Engineer: The target is Giardia ribosomal protein S12: MADTTRENFLKETFKRIHNMDGLVTGHRQVFKYLERKRAKICFLASDCEEKQYADIVECLCKEYKVHLCKKFTRRTLGELTGQVRCLADSDKIIKVVPASACVIHNFVGMSSGDVDSFLTKLDEQ

The starting binder is a nanobody: QLQLVESGGGLVQAGGSMRLSCAASRNVKGDIMGWHRQAPGKQRELVAKILISSTDYADSVKGRFTISRDNTKNTVYLQMNSLKVEDTAVYYCAAYNLKDDSYYWGQGTQVTVSS

Structure prediction before any mutation:
């Protein structure tokens, strides 16, 4: 995977959101936050192999008017959500656990400008 | 505190085109901007929405309507082509802010499509 300024910015921003308890991963948690109207942005992997799950997530996002981003692969979502193993004492990633979906449910600790920048970077190709 | 003012509605013949505008009182770059419509005797429905440049449309308008934005003018547009009588409705502009969950509505503009 090519290392890019956009990719690094997204990784750091997801890490920031996760550290402030604004990010959930996993089928059960994603469903819970969508159903309870707590989701601000939902991410569904572009290569999600679980078609029934993907269909349910898409349906819930439409019903509850949650913004759905389908731009990332399972591997990229794994990296963004921090599901990685690194070499000891290093930032070098040696394994990524893929993620099928995740939800951002708050932006605590981010200014409105930070959120605008994040959304702009998400929208870039 | 956001004010939304729709304009551009009116009477148009079926098959015609019309462009609606929604002027916002502040920068709405980070808001989800949308157009909704309410036909007589029906519930208000989402027509189109845009976040940054990502767009989504109701099935009934795909291929005929285009949502766009001009952030230098804080304005969102709905280009409506191949209009049908069933597109007759009051069209409302809406803004949703993801950070604070604020939702804002315009007062609406009437679109009437005659056969």

How does it sit?

Analyst: All structures and outcomes here are computed predictions, not assay results. Numbering is sequential along each chain, with no antibody scheme. The binder's CDR2 loop lies against target His67, on a strand, and Leu119 and Asp123, on a helix. CDR3 holds target Lys40 and reaches the loop around Met110.

Engineer: The first trial swaps Leu51 to Val, Leu98 to Arg and Asp101 to Lys. Leu51 rests on target His67 and Leu119, Leu98 meets target Lys40 and Leu119, and Asp101 forms a salt bridge with that lysine. What do you predict for engagement?

Analyst: Probably much weaker engagement, with no reliable pose. Two new positive charges may repel target Lys40.

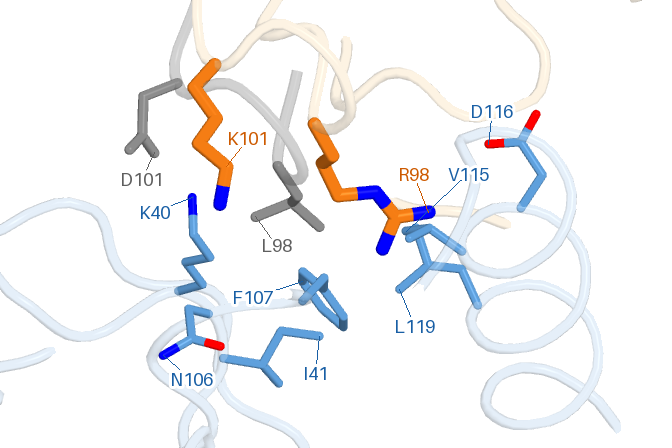
Leu98 to Arg and Asp101 to Lys overlaid on the starting pose near target Lys40, with old side chains gray, new ones orange and target residues blue. Dashes in these pictures mark polar contacts in a single prediction; the text goes by what most predictions agree on, which may be fewer bonds.

Engineer: In CDR1, Lys29 grazes target Thr120. True or false: the Lys29 to Asn variant and the parent sequence, our best so far, bind about equally?

Analyst: True, as predicted. Asn29 only brushes target Asp116, so both residues likely contribute little here. The parent sequence stays.

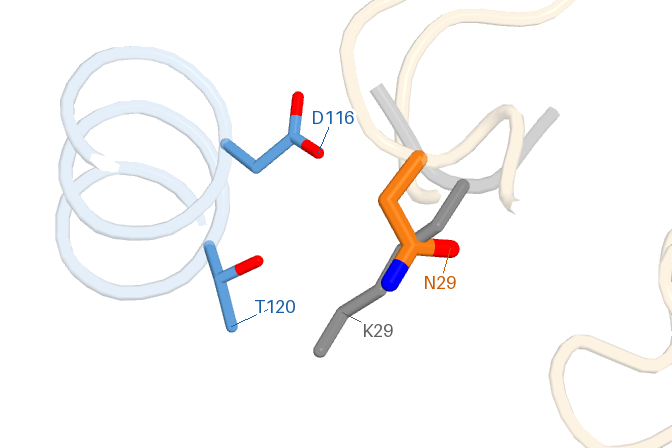
Lys29 to Asn beside target Asp116 and Thr120.

Engineer: Leu98 also hydrogen-bonds through its backbone to target Lys40. Would you expect Leu98 to Trp to help?

Analyst: No, it should greatly hinder engagement. No clear pose emerges, perhaps because the indole is too bulky between target Lys40 and Leu119.

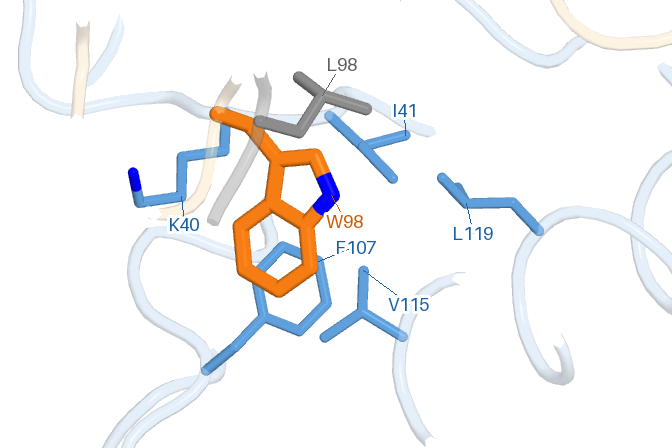
Leu98 to Trp on the parent pose, near target Lys40 and Leu119.

Engineer: Is the Leu51 to Asn variant, altered beside target His67 and Leu119, worse at binding?

Analyst: Yes, it is predicted to be far worse, without a settled placement. A polar amide probably cannot replace leucine's hydrophobic packing.

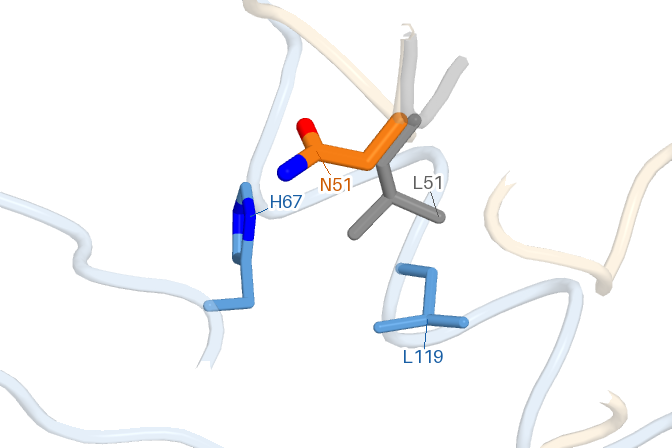
Leu51 to Asn on the parent pose, near target His67 and Leu119.

Engineer: Ile52 lies against target Leu119 and Asp123. Does combining Leu51 to Ile, Ile52 to Leu and Asp101 to Leu weaken the interaction?

Analyst: Yes, the modelled interaction weakens sharply and the pose becomes uncertain. Losing the salt bridge to target Lys40 may contribute, though no swap is isolated.

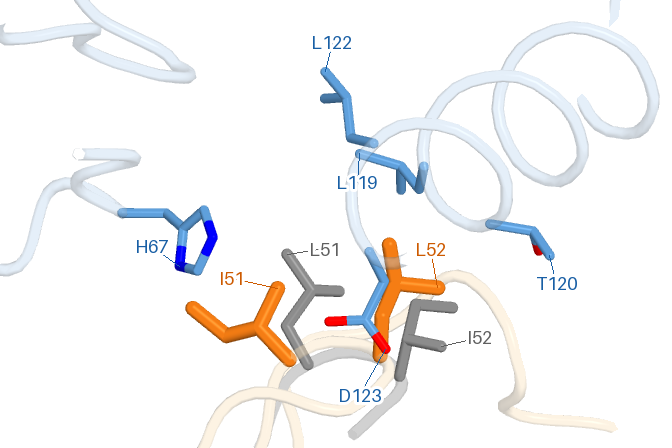
Ile52 to Leu and Leu51 to Ile overlaid near target His67, Leu119 and Asp123.

Engineer: Gly30 skims target Asp116 and Leu119, while Lys99 hydrogen-bonds to target Met110's backbone. Can Gly30 to Leu, Lys99 to Ala and Asp101 to Gly be regarded as beneficial?

Analyst: No, the set is predicted to be very detrimental. It finds no dependable pose, plausibly because CDR3 loses two polar anchors.

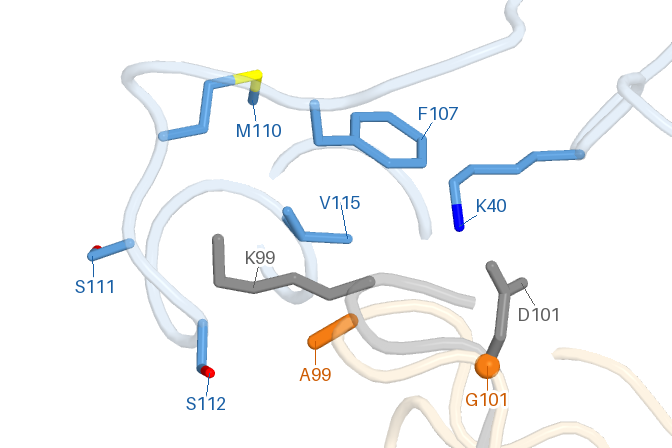
Lys99 to Ala and Asp101 to Gly overlaid near target Lys40 and Met110.

Engineer: Ser54 lightly touches target His67 and Asp123. Predict the consequence of Ile52 to Val, Ser54 to Asn and Asp101 to Arg.

Analyst: Probably far weaker engagement, with the placement unresolved. Arginine may repel target Lys40, and valine offers less packing surface.

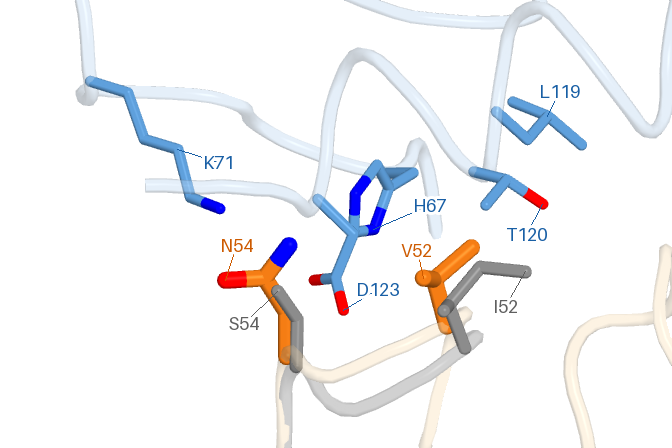
Ile52 to Val and Ser54 to Asn overlaid near target His67 and Asp123.

Engineer: Take Lys29 to Glu, Ile52 to Lys and Ser54 to Ile, all along the target helix bearing Leu119. Is it true that this variant and the parent sequence bind about equally?

Analyst: False; predicted binding is far worse, with no trustworthy pose. A charge at binder position 52 may sit poorly against target Leu119.

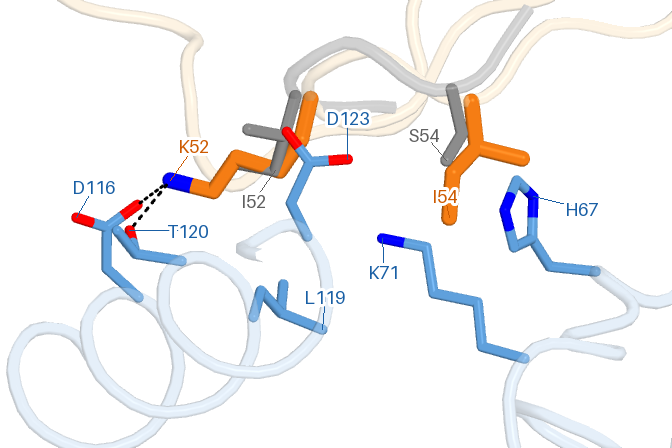
Ile52 to Lys and Ser54 to Ile near target His67, Leu119 and Asp123.

Engineer: Tyr103 makes no lasting target contact. Would you expect Ile52 to Arg, Leu98 to Met and Tyr103 to Phe to help?

Analyst: No, they should hinder engagement severely. The pose is uncertain, possibly because two residues that cover target Leu119 change together.

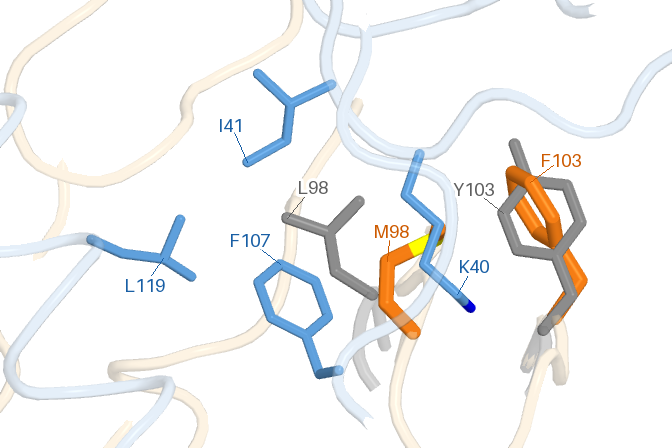
Leu98 to Met and Tyr103 to Phe overlaid near target Lys40 and Phe107.

Engineer: Is Ile52 to Leu alone, against target Leu119 and Asp123, worse for binding?

Analyst: No, it is predicted to be better, and becomes the parent sequence. Leu52 keeps both contacts and also meets target Thr120. Its different branching may fit the helix better, though the added contact need not be the cause.

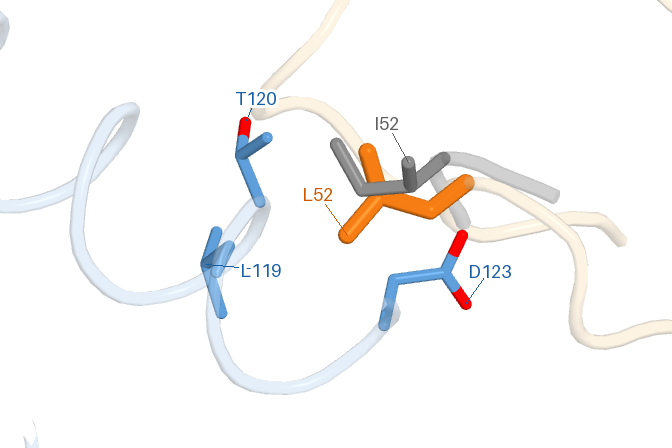
Ile52 to Leu beside target Leu119, Thr120 and Asp123.

Engineer: Tyr96 just reaches target Lys40. Do Leu52 to Lys, Tyr96 to Phe and Leu98 to Ser weaken the interaction?

Analyst: Yes, it is expected to weaken greatly, leaving no clear pose. Replacing two leucines with polar residues probably strips packing from target Leu119.

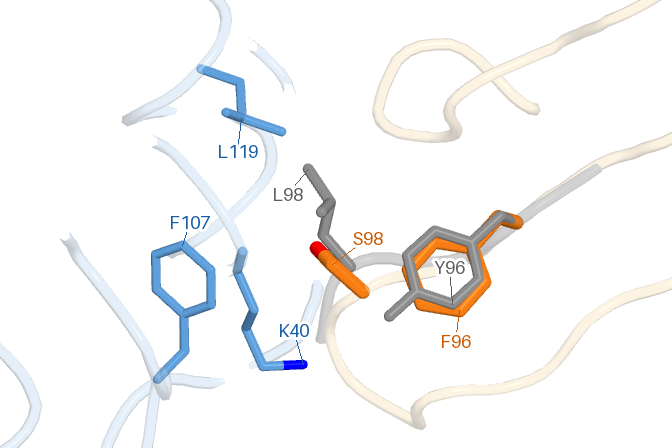
Leu98 to Ser and Tyr96 to Phe overlaid near target Lys40 and Leu119.

Engineer: Asp31 has no stable target partner. Can Asp31 to Asn, Leu52 to Ile and Leu98 to Phe count as beneficial?

Analyst: No, they are detrimental to predicted binding. Asn31 remains unengaged, Ile52 keeps leucine's contacts, and Phe98 adds target Ile41 and Phe107. However, binder Leu46 and Lys49 lose target Lys65, and binder Asp56 loses its salt bridge to target Lys62. The larger ring may shift the nanobody, and the helpful swap at 52 is also undone.

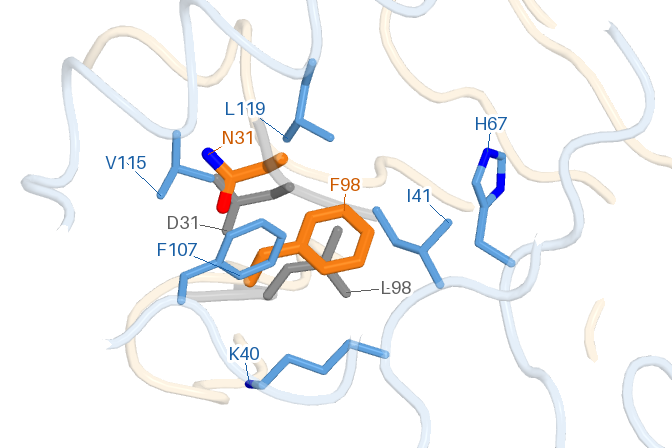
Leu98 to Phe and Asp31 to Asn with target Lys40, Ile41 and Phe107.

Engineer: Ser53 hydrogen-bonds to target Asp123 through both backbone and side chain. What do you predict for Leu52 to Gly, Ser53 to Lys and Leu98 to Phe?

Analyst: Probably much weaker engagement, without a credible pose. CDR2 likely loses both leucine's packing and serine's hydroxyl bond.

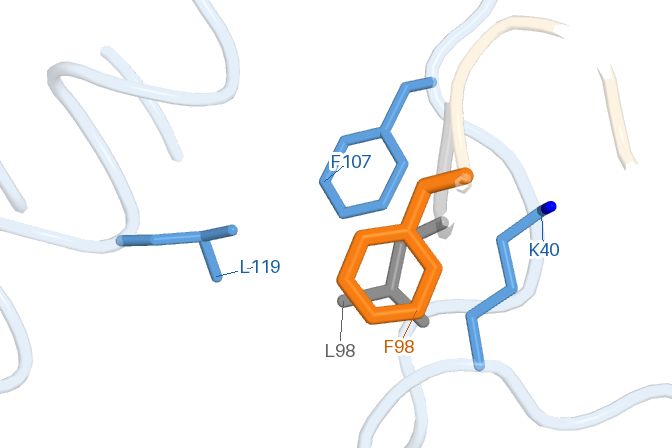
Leu98 to Phe on the parent pose, near target Lys40, Phe107 and Leu119.

Engineer: True or false: Ser53 to Glu alone, facing target Asp123, leaves binding about equal?

Analyst: False; computed binding is far worse, and the placement is unreliable. Glutamate removes the hydroxyl and probably repels the aspartate.

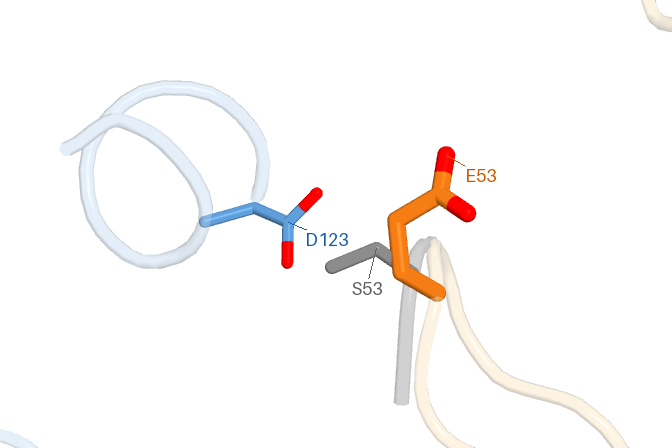
Ser53 to Glu beside target Asp123.

Engineer: Tyr57's backbone bonds to target Lys62, while Lys29 and Gly30 only skim the target. Would you expect Lys29 to Asn, Gly30 to Ile and Tyr57 to Gln to help?

Analyst: Yes, they should help greatly, and all three enter the parent sequence. Asn29 hydrogen-bonds to target Asp116, Ile30 nestles against target Ser112, Val115, Asp116 and Leu119, and Gln57 keeps the backbone bond. Binder Lys49 lets go of target Lys65, and binder Leu98 of target Leu119. Ile30 plausibly fills space glycine leaves empty, but this trial cannot apportion credit.

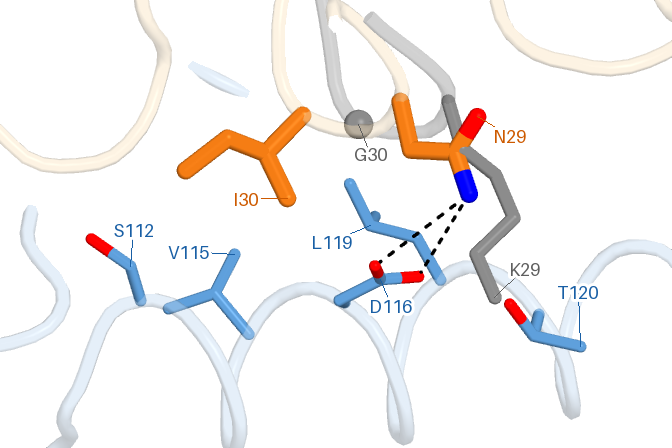
Gly30 to Ile and Lys29 to Asn beside target Ser112, Val115, Asp116 and Leu119.

Engineer: Is the Gln57 to Tyr variant, reverted at the backbone contact with target Lys62, worse at binding?

Analyst: Yes, it is predicted to be worse, so Gln57 contributes and stays. Both residues make the same bond, so the contacts do not explain the difference.

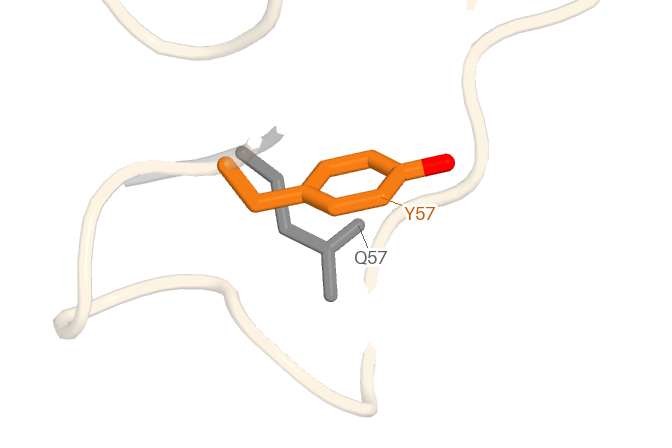
Gln57 to Tyr, with no target residue close enough to draw.

Engineer: Do Ile30 to Gly and Leu52 to Lys, both at target Leu119, weaken the interaction when joined by Tyr103 to Trp?

Analyst: Yes, the predicted loss is large, with no settled pose. The target helix probably loses two hydrophobic partners.

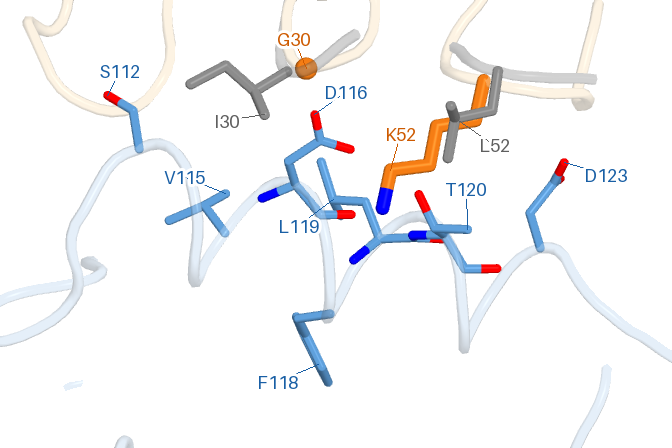
Ile30 to Gly and Leu52 to Lys overlaid near target Val115, Leu119 and Asp123.

Engineer: Along that same helix, can Ile30 to Val, Ser53 to Arg and Ser54 to Tyr be regarded as beneficial?

Analyst: No, they are expected to be highly detrimental, and the pose is unresolved. Despite its complementary charge, arginine may be too long to reproduce serine's bonds to target Asp123.

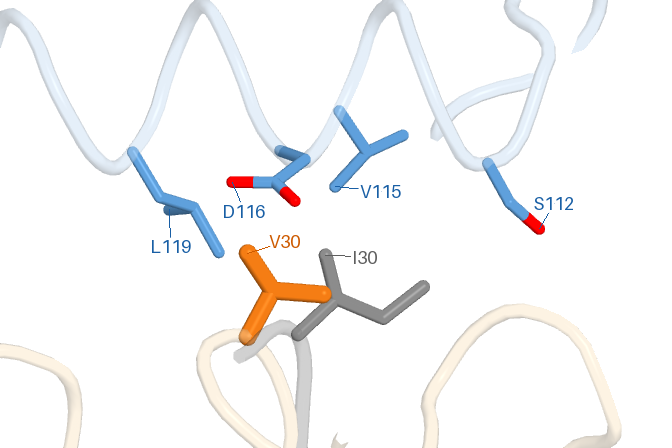
Ile30 to Val on the parent pose, near target Val115 and Leu119.

Engineer: Asp56 pairs with target Lys62. Predict the consequence of Leu52 to Glu, Asp56 to Trp and Leu98 to Met.

Analyst: Probably far weaker engagement, with no dependable placement. Tryptophan cannot keep the salt bridge, and glutamate may repel target Asp123.

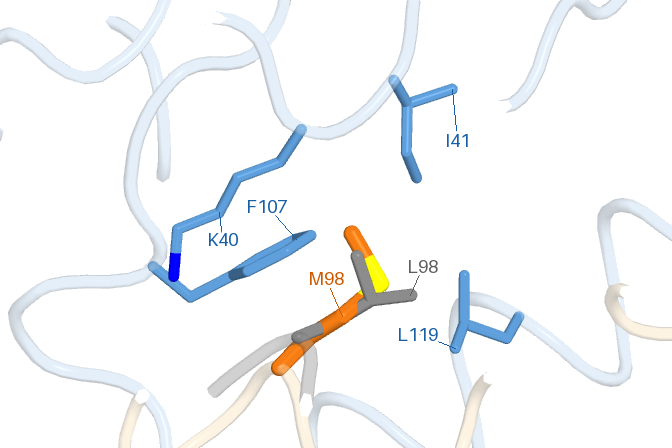
Leu98 to Met on the parent pose, near target Lys40 and Phe107.

Engineer: Which design is best overall?

Analyst: The one carrying Lys29 to Asn, Gly30 to Ile, Ile52 to Leu and Tyr57 to Gln. It has a confidently modelled interface and far better predicted binding than the start: QLQLVESGGGLVQAGGSMRLSCAASRNVNIDIMGWHRQAPGKQRELVAKILLSSTDQADSVKGRFTISRDNTKNTVYLQMNSLKVEDTAVYYCAAYNLKDDSYYWGQGTQVTVSS

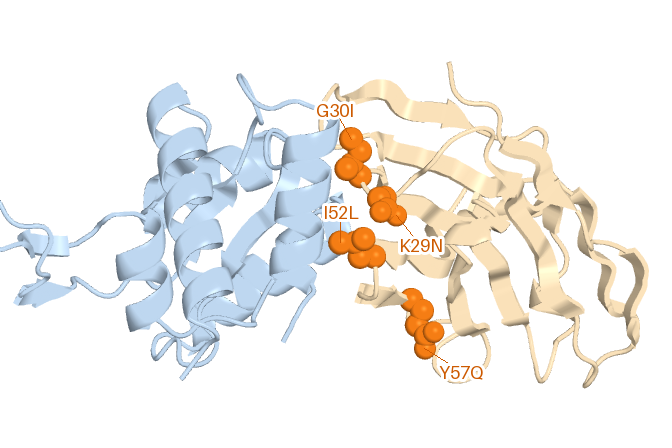
The final complex, with the target pale blue, the binder pale orange and side chains differing from the start as orange spheres.

Engineer: What does this target want from a binder?

Analyst: The predictions favor medium-sized aliphatic side chains: binder Ile30 and Leu52 along the target helix around Leu119, Leu51 on target His67, and Leu98 against target Lys40.

Around these, they favor matched polar partners: Asn29 for target Asp116, a small hydroxyl at 53 for target Asp123, Lys99 for the backbone of target Met110, and aspartates at 56 and 101 for target Lys62 and Lys40. Glutamine is preferred to tyrosine at 57.

Single swaps argue against a polar amide at binder position 51, an acid at 53 and tryptophan's bulk at 98. Charges at 52 and replacement of binder Asp56, Lys99 or Asp101 also look unfavorable, though that evidence comes only from combined swaps.